Supplementary Note: Stepwise substitutions in a minibinder against a sigma-70 family RNA polymerase sigma factor

The target was an RNA polymerase sigma factor of the sigma-70 family from [Clostridium] leptum DSM 753, and the sequence used may be one domain of it.

Target sequence: MLNMNLLELLTHAQAHDEDAILYLFQKFKSLILKYAYILEYEDAKSELELFFLELILKMPLKNFGGKDSNFRILAYIKQSMQRHYIYLSKQKSNYQIHNLFLEELPTKEHSDSTESIIVIREFVQHQSPINRKIILYRYLGYSNAEIGNRFHLSRQSINRHIQKIKVDFINWQKQN

Starting minibinder sequence: DEEIRRLVLAFHRQVLEAVEAGEIEDREEFVRYVRERRPAELAVNSPGYRELVEGLAFIFQVYKGGPFTFPQ

Predicted starting complex, target first:
Amino acid sequence: MLNMNLLELLTHAQAHDEDAILYLFQKFKSLILKYAYILEYEDAKSELELFFLELILKMPLKNFGGKDSNFRILAYIKQSMQRHYIYLSKQKSNYQIHNLFLEELPTKEHSDSTESIIVIREFVQHQSPINRKIILYRYLGYSNAEIGNRFHLSRQSINRHIQKIKVDFINWQKQN
Amino acid sequence: DEEIRRLVLAFHRQVLEAVEAGEIEDREEFVRYVRERRPAELAVNSPGYRELVEGLAFIFQVYKGGPFTFPQ
């Protein structure tokens, strides 16, 4: 199966041809692993694999016939995987605090996550009471809108607080 | 596992609501509240236990100040 047409592969996969499904997984393995690596939580690879399987079994093939079929299929799959990666990343960010702060760090050691949590908890102790609560609510998965409703502040005000917290964290880390 | 994460998140939010409602005033009440209400699926040996305890410690830190190690 050298350069099989992706439309043909997907047609076979949607007819439950196991070899076509396996070939598609092999073809997109690098993309799945890339996102699983970035997400870094235990079930990330499995969740991406499940989403990929459902995607190739269910994507509407009638729209991809004709010119540039392979390119359009590849783009659709890549965009769908990217959207799902973003969804999973937001769930993790809303749940875990270190995603909030890791965007402001250089792509460094990706060291022990326990050490990063300890550093973040120490930083939180030096934050104002309102900022501590904002950080906690983000850790617990509340949206900026939900936090704003709770504190009687607009979503934009909450976002401004978050941006200041990020700056404060960067500056705090320079002193240590 | 997605179900464990949902249970952890739900319990974290339950404890947060209790703290904000004034049902938990100090460390002893916090420990008691958690011990009485922790889902059985989130026992000490469970896959979600570490994440559960980290979030509980964070809630306590934010609302009562200072570090917290959840006693067993």
């Amino acid at each position: 199966m050298l350069n099989m047409n992706l439309l043909e592969l997907l047609t076979h996969a949607q007819a439950h041809d196991e070899d076509a499904i396996l070939y598609l997984f092999q073809k997109f393995k690098s993309l799945i692993l890339k996102y699983a690596y970035i997400l870094e939580y235990e079930d990330a690879k499995s969740e991406l694999e499940l989403f990929f399987l459902e995607l190739i079994l269910k994507m509407p093939l009638k729209n991809f016939g004709g010119k540039d079929s392979n390119f359009r299929i590849l783009a659709y799959i890549k965009q769908s995987m990217q959207r799902h990666y973003i969804y999973l990343s937001k769930q993790k960010s809303n749940y875990q605090i270190h995603n909030l702060f890791l965007e402001e760090l250089p792509t460094k050691e990706h060291s022990d996550s326990t050490e990063s949590i300890i550093v973040i908890r120490e930083f939180v102790q030096h934050q104002s009471p309102i900022n501590r609560k904002i950080i906690l609510y983000r850790y617990l998965g509340y949206s900026n809108a939900e936090i704003g409703n709770r504190f009687h502040l607009s979503r934009q005000s909450i976002n401004r607080h978050i941006q200041k917290i990020k700056v404060d964290f960067i500056n705090w880390q320079k002193q240590n | 596992d997605e179900e464990i994460r949902r249970l952890v998140l739900a319990f974290h939010r339950q404890v947060l609501e209790a703290v904000e409602a004034g049902e938990i005033e100090d460390r002893e009440e916090f420990v008691r509240y958690v011990r009485e209400r922790r889902p059985a699926e989130l026992a000490v040996n469970s896959p979600g236990y570490r994440e559960l305890v980290e979030g509980l410690a964070f809630i306590f830190q934010v609302y009562k100040g200072g570090p917290f190690t959840f006693p067993q």

All structures and binding effects described here were computed, not measured, and would need to be confirmed by experiment.

1. Step 1 combined Glu20Phe in the binder's first helix with Tyr63Glu and Lys64Phe in its third. Glu20 had hydrogen-bonded to the target's Tyr137 and formed a salt bridge with its Arg150; Tyr63 had lain against Lys133 and Leu136, and Lys64 had no steady contact. Predicted affinity was higher, and all three substitutions were carried forward. Phe20 now rested on Arg150, Glu63 formed a salt bridge with Lys133, and residue 64 still made no steady contact. The binder also shifted, with Glu17 gaining a hydrogen bond to Tyr142. The opposite charges of Glu63 and Lys133 probably helped, although the three changes were not separated.

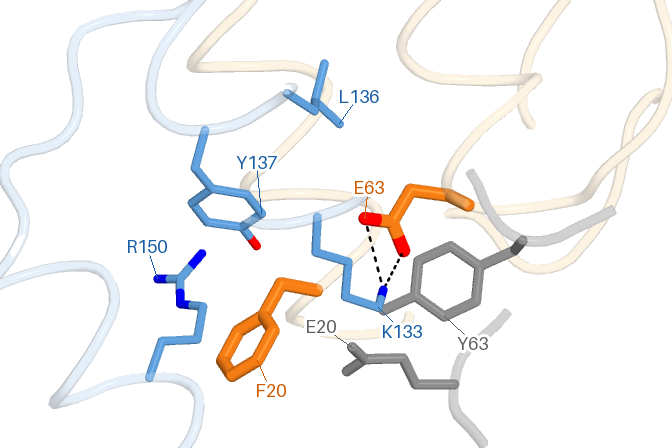
Close-up of Tyr63Glu and Glu20Phe near target residues Lys133, Leu136, Tyr137 and Arg150, with the old side chains gray, the new ones orange and the target's residues blue. Here and below, any dashes link polar atoms that lie close in one sampled model; the text goes by what most predictions agree on, which may be fewer bonds.

2. Step 2 paired Asp1Ser, in the binder's N-terminal loop, with Glu17Tyr in the first helix. Asp1 had no steady contact with the target, whereas Glu17 hydrogen-bonded to Tyr142 and formed a salt bridge with Arg150. Predicted affinity fell sharply, and the running best was kept. The variant's placement on the target was not reliable enough for new contacts to be read. A likely reason is that tyrosine lacks the negative charge that had paired with Arg150.

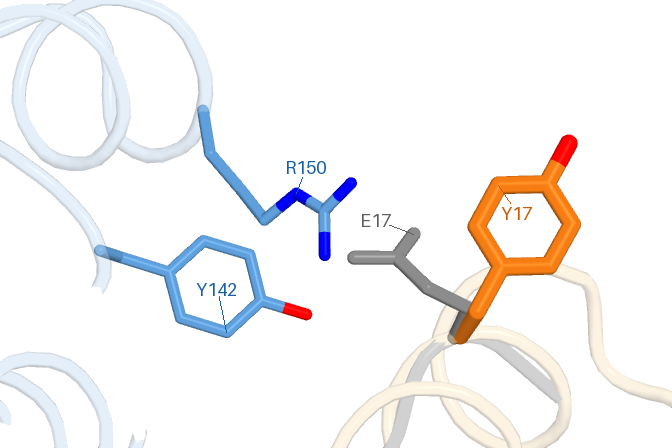
Close-up of Glu17Tyr near target residues Tyr142 and Arg150, with the variant laid onto the earlier design's pose.

3. Step 3 introduced His12Asn in the first helix, Glu54Asp in the third and Pro67Asp in the loop beyond it. His12 had touched the target's Leu140; Glu54 had lain against Ile117 and formed a salt bridge with Arg121; Pro67 had no steady contact. The combination was predicted to stabilize the complex, and it became the running best. Asn12 still touched Leu140 and Asp54 still met Ile117, but the salt bridge to Arg121 was gone, and Asp67 made only a marginal contact with that arginine. The pose also shifted. These contacts do not explain the gain.

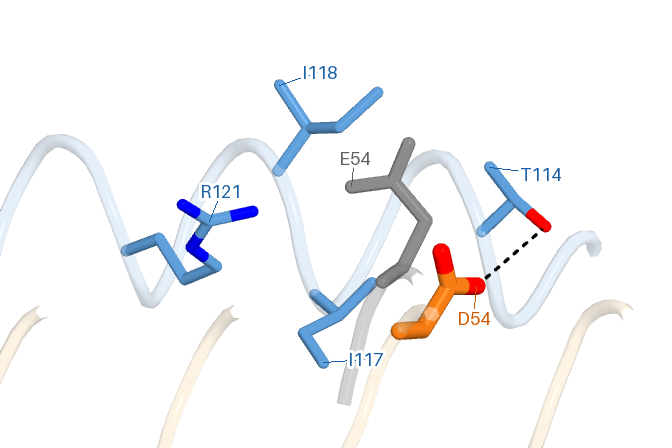
Close-up of Glu54Asp near target residues Thr114, Ile117, Ile118 and Arg121.

4. Step 4 changed three neighbors in the third helix: Ala57Gln, Phe58Tyr and Ile59Asn. Ala57 had only grazed the target's Arg121. Phe58 lay among Ile117, Ile120, Arg121, Val124, Ile135, Leu136 and Tyr139, and Ile59 sat against Leu136 and Leu140. The triple variant had much lower predicted affinity and was set aside. No trustworthy bound arrangement emerged, so its contacts are unknown. Asn59 may have been costly because it put a polar amide where a nonpolar side chain had met two leucines, but the three effects cannot be separated.

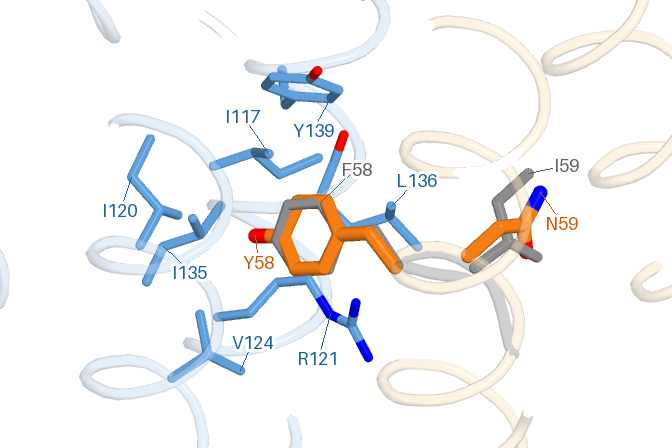
Close-up of Phe58Tyr and Ile59Asn near target residues Ile117, Ile120, Arg121, Val124, Ile135, Leu136 and Tyr139, with the variant laid onto the earlier design's pose.

5. Step 5 placed Arg5Asn and Glu17Met in the first helix. Arg5 had no steady contact; Glu17 held its hydrogen bond to the target's Tyr142 and its salt bridge with Arg150. The pair was predicted to destabilize the complex strongly, leaving the running best unchanged. Met17 made only slight contact with Tyr137 and Tyr142, the binder shifted, and Leu16 lost its contacts with Leu136 and Tyr142. Asn5 touched nothing steadily, so position 17 is the likelier source of the loss: uncharged methionine could not pair with Arg150.

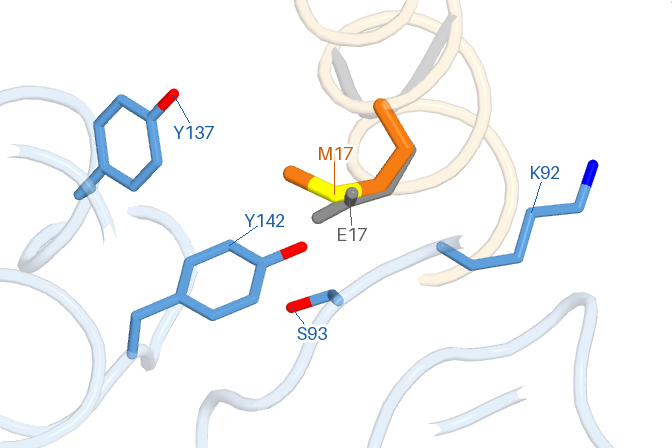
Close-up of Glu17Met near target residues Lys92, Ser93, Tyr137 and Tyr142, with the old binder laid onto the new pose.

6. Step 6 joined Leu16Ile and Phe20Tyr in the first helix to Val62Pro in the third. Leu16 had touched the target's Leu136, Tyr137, Leu140 and Tyr142; Phe20 had rested on Arg150; Val62 had lain against Arg132, Lys133 and Leu136. Much lower affinity was predicted, and none of the three was kept. The model did not settle on a dependable pose. Proline tends to disrupt a helix, which makes Val62Pro a plausible contributor, though not a proven one.

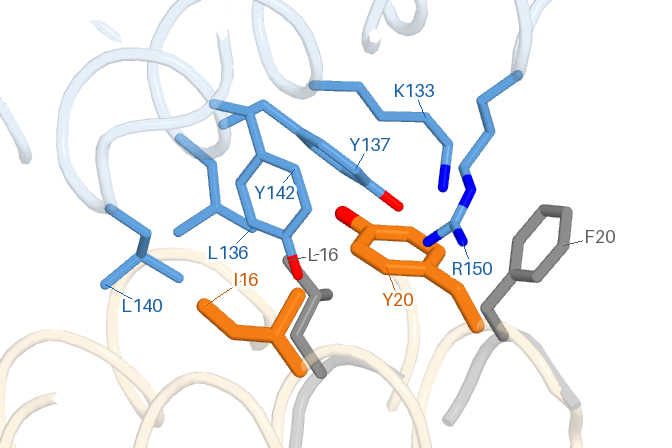
Close-up of Leu16Ile and Phe20Tyr near target residues Lys133, Leu136, Tyr137, Leu140, Tyr142 and Arg150, with the variant laid onto the earlier design's pose.

7. Step 7 tested Phe20Ser in the first helix with Ala57Thr in the third. Phe20 had rested on the target's Arg150, and Ala57 had made a marginal contact with Arg121. Predicted affinity decreased by a large margin, so the running best stood. Ser20 hydrogen-bonded to Tyr137, Thr57 lay against Arg121, and Gln61 gained contact with Gln125. As the pose shifted, however, Leu16 lost Tyr142 and Phe58 lost Ile120. Small, polar serine probably could not replace the nonpolar surface of phenylalanine.

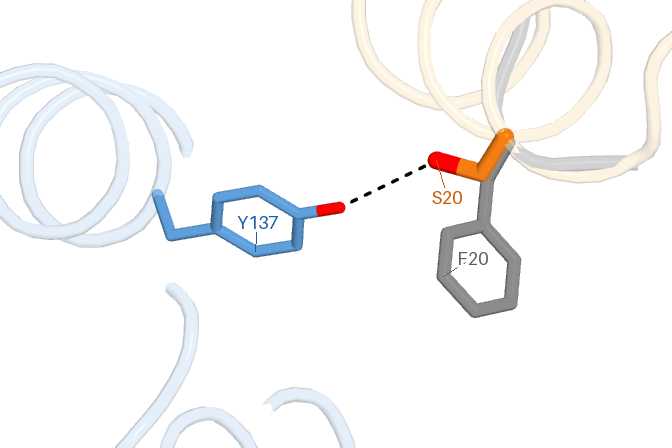
Close-up of Phe20Ser near target residue Tyr137, with the old binder laid onto the new pose.

8. Step 8 brought in three glutamates: Phe20Glu in the first helix, and Asp54Glu and Gln61Glu in the third. Phe20 had rested on the target's Arg150 and Asp54 on Ile117, while Gln61 had touched Arg121 and hydrogen-bonded to it, including to its backbone. The variant was predicted to bind far more weakly and was not carried forward. Glu20 formed salt bridges with Lys133 and Arg150 and also engaged Tyr137; Glu61 formed one with Arg121; Glu54 only brushed Ile117. The pose shifted, and Leu16 lost Tyr142, Arg50 lost Thr114 and Phe58 lost Ile120. The added charge pairs apparently did not make up for the lost contacts.

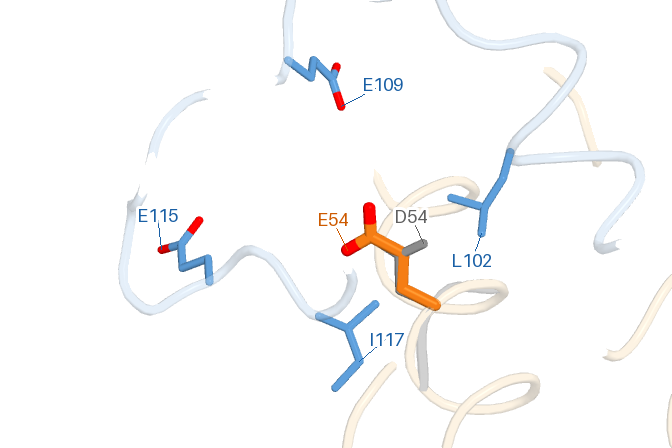
Close-up of Asp54Glu near target residues Leu102, Glu109, Glu115 and Ile117, with the old binder laid onto the new pose.

9. Step 9 combined Leu16Ile in the first helix, Asp54Asn in the third and Asp67Glu in the following loop. Leu16 had touched the target's Leu136, Tyr137, Leu140 and Tyr142; Asp54 had lain against Ile117; Asp67 had only grazed Arg121. Predicted affinity was essentially unchanged, and the running best was retained. Ile16 kept all its partners except Leu136, Asn54 still met Ile117, and Glu67 formed a salt bridge with Arg121, while Arg50 lost Thr114. The new charge pair may have offset the lost contacts.

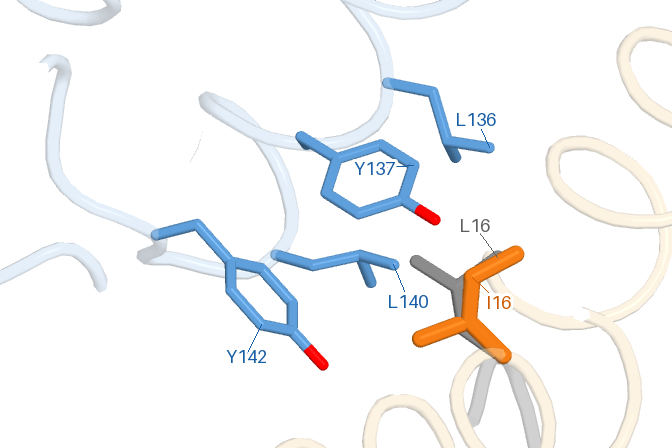
Close-up of Leu16Ile near target residues Leu136, Tyr137, Leu140 and Tyr142.

10. Step 10 comprised Arg50Thr in the third helix and Pro71Asp in the C-terminal loop. Arg50 had lain against the target's Thr114; Pro71 had no steady contact. Predicted affinity rose, and both substitutions joined the running best. Thr50 kept only a marginal contact with Thr114, and Asp71 touched nothing steadily. The contacts therefore give no reason for the improvement.

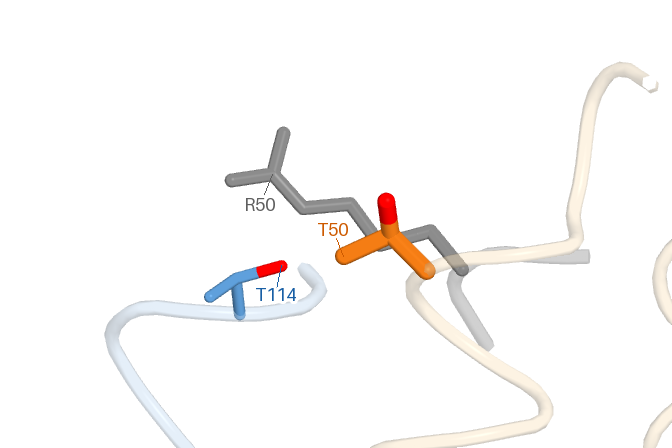
Close-up of Arg50Thr near target residue Thr114.

11. Step 11 paired Val8Ile in the first helix with Asp67Gln in the loop after the third. Val8 had rested on the target's Lys108, and Asp67 had made slight contact with Arg121. The pair was predicted to destabilize the complex, by a plain but not large margin, and was dropped. Neither new side chain held a steady contact. Gln67 lacks the negative charge that could attract Arg121, but the loss of the Lys108 contact may have mattered as well.

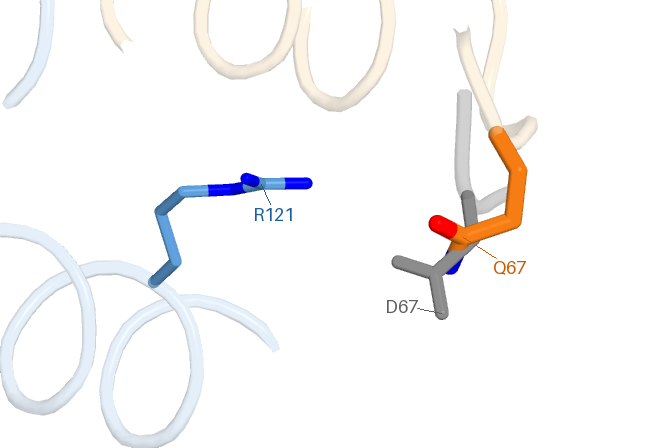
Close-up of Asp67Gln near target residue Arg121.

12. Step 12 joined Arg13Ile in the first helix to Phe58Asp in the third. Arg13 had hydrogen-bonded to the backbone of the target's Leu140 and touched Leu140 and Tyr142; Phe58 had contacted Ile117, Ile120, Arg121, Val124, Leu136 and Tyr139. A steep drop in affinity was predicted, and the running best was unaltered. The modelled placement was too uncertain to interpret. Asp58 probably suffered from putting a charge into a largely nonpolar site, but Arg13Ile could also have contributed.

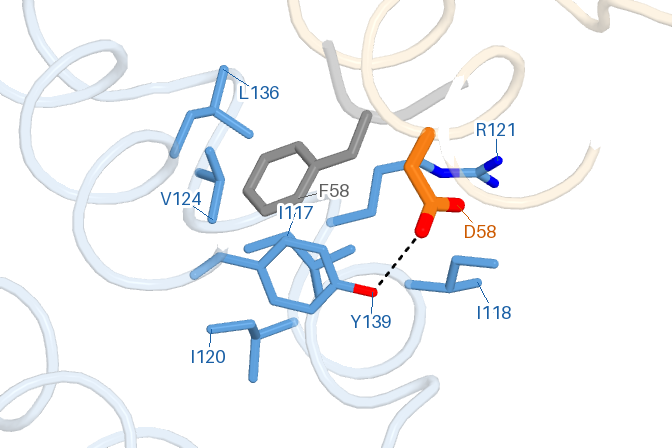
Close-up of Phe58Asp near target residues Ile117, Ile118, Ile120, Arg121, Val124, Leu136 and Tyr139.

13. Step 13 carried Arg13Leu and Phe20Tyr in the first helix and Phe58Trp in the third. Arg13 had bonded to the backbone of the target's Leu140 and touched Tyr142, Phe20 had rested on Arg150, and Phe58 had filled the site around Ile117, Ile120, Arg121, Val124, Leu136 and Tyr139. Predicted affinity was far lower, and the triple variant was discarded. Again, no bound pose could be relied on. Leucine cannot replace the hydrogen bond made by the Arg13 side chain, which may explain part of the loss.

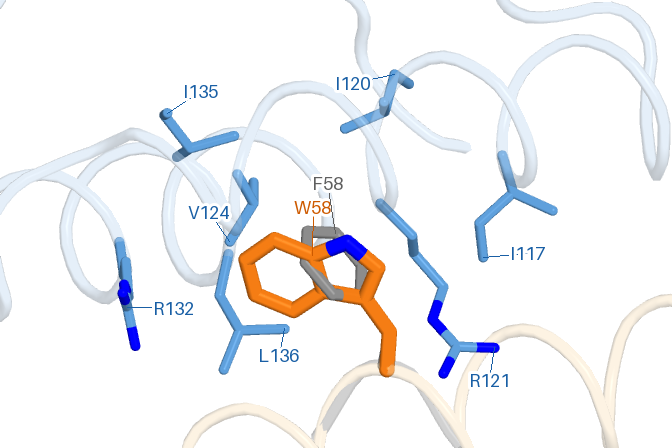
Close-up of Phe58Trp near target residues Ile117, Ile120, Arg121, Val124, Arg132, Ile135 and Leu136, with the variant laid onto the earlier design's pose.

14. Step 14 coupled Glu17Arg in the first helix with Val62Pro in the third. Glu17 had touched and hydrogen-bonded to the target's Tyr142 and formed a salt bridge with Arg150; Val62 had lain against Arg132, Lys133 and Leu136. The complex was predicted to be strongly destabilized, and the running best remained in place. The new contacts could not be determined with confidence. Arg17 would have set like charge against Arg150, but the accompanying proline prevents a firm assignment.

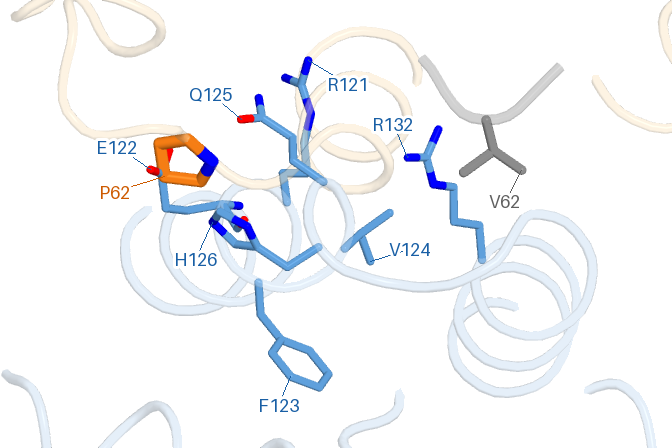
Close-up of Val62Pro near target residues Arg121, Glu122, Phe123, Val124, Gln125, His126 and Arg132, with the variant laid onto the earlier design's pose.

15. Step 15 combined Asn12Ile and Phe20Trp in the first helix with Ala57Met in the third. Asn12 had only grazed the target's Lys108 and Leu140, Phe20 had rested on Arg150, and Ala57 had made slight contact with Arg121. Predicted affinity fell heavily, and nothing was carried forward. The variant had no well-defined placement. All three new side chains were bulkier than the old ones, so crowding is possible, but the contacts do not settle the matter.

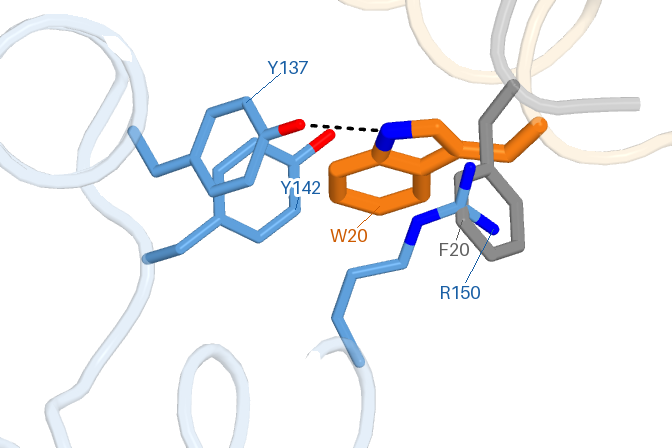
Close-up of Phe20Trp near target residues Tyr137, Tyr142 and Arg150.

16. Step 16 made three changes in the third helix: Asp54Met, Phe58Met and Val62Trp. Asp54 had lain against the target's Ile117; Phe58 had met Ile117, Ile120, Arg121, Val124, Leu136 and Tyr139; Val62 had touched Arg132, Lys133 and Leu136. The result was a much lower predicted affinity, and the running best was kept. No credible set of new contacts was obtained. Tryptophan is much larger than valine and may not have fitted at position 62, though the other two changes could have contributed.

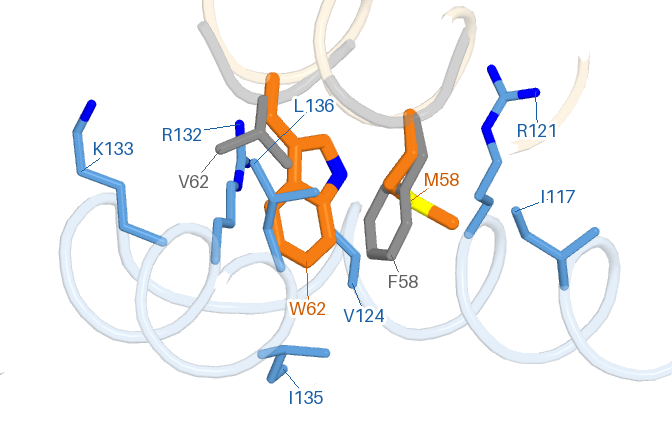
Close-up of Phe58Met and Val62Trp near target residues Ile117, Arg121, Val124, Arg132, Lys133, Ile135 and Leu136, with the variant laid onto the earlier design's pose.

17. Step 17 paired Gln61Asn with Glu63Arg, both in the third helix. Gln61 had touched the target's Arg121 and hydrogen-bonded to it, including to its backbone; Glu63 had formed a salt bridge with Lys133. The pair was predicted to destabilize the complex severely and was rejected. Asn61 made only slight contact with Gln125 and Arg132, and Arg63 had no steady partner. In the shifted pose, Phe20 exchanged Arg150 for Lys133 and Leu136, Arg13 gained a hydrogen bond to the backbone of Gly141, and Asp54 and Phe58 lost Ile117. Arg63 probably failed to hold Lys133 because both are positively charged.

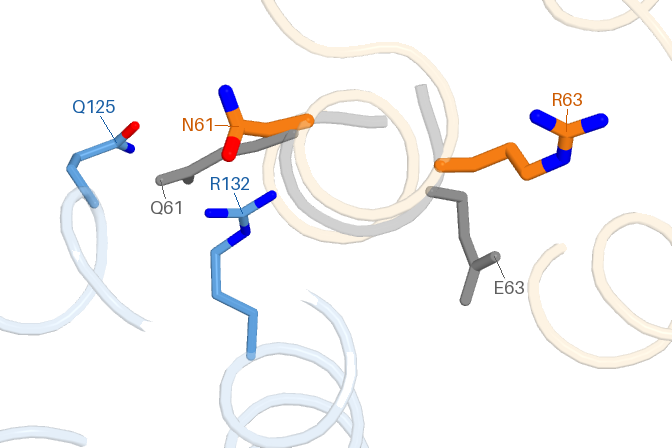
Close-up of Gln61Asn and Glu63Arg near target residues Gln125 and Arg132, with the old binder laid onto the new pose.

The best design overall was the one reached at Step 10, which combined the substitutions of Steps 1, 3 and 10. Its predicted affinity was far higher than that of the starting design, and its modelled interface was confident.

Final minibinder sequence: DEEIRRLVLAFNRQVLEAVFAGEIEDREEFVRYVRERRPAELAVNSPGYTELVDGLAFIFQVEFGGDFTFDQ

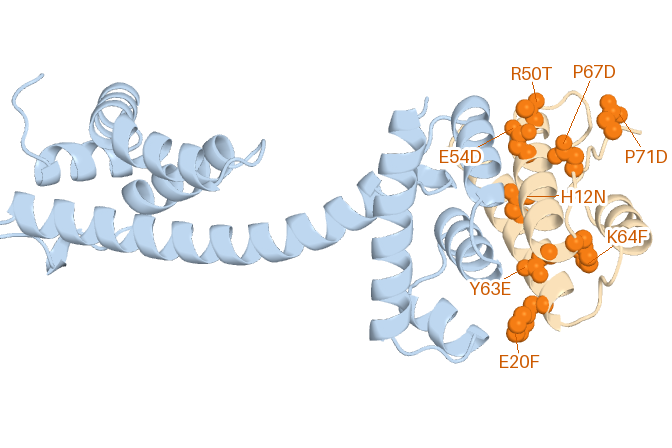
The whole final complex, with the target pale blue, the binder pale orange and the side chains that differ from the start shown as orange spheres.

The predictions favored a binder that laid two helices across a mixed nonpolar and basic surface. On the third helix, Phe58 was the central nonpolar contact, reaching Ile117, Ile120, Val124, Leu136 and Tyr139. Tyrosine, aspartate, tryptophan and methionine there all appeared in much weaker variants, though always with other changes. Ile59 and Val62 extended this nonpolar contact to Leu136, and the combinations containing Asn59, Pro62 or Trp62 fared poorly. On the first helix, Leu16 served the same surface, and isoleucine seemed tolerable there.

The basic residues called for acidic partners at particular positions. Glu17 had the clearest support: it faced Arg150 and Tyr142, and tyrosine, methionine and arginine all coincided with large predicted losses, twice beside a change at a residue without steady contact. Glu63 suited Lys133, whereas arginine did not appear to. At position 67, near Arg121, either acidic residue was compatible with good predictions, while glutamine came with a loss. Negative charge was not helpful everywhere, however: Phe20 against Arg150 was favored over the alternatives tried, including glutamate, although no test isolated it. Arg13 and Gln61 appeared worth keeping for their hydrogen bonds to the target's backbone. The predictions therefore advised against polar or oversized replacements at the nonpolar contacts, proline within the third helix, and positive charge facing Arg150 or Lys133. The benefits of the changes at positions 12, 50, 54, 64 and 71 remained unexplained by contacts.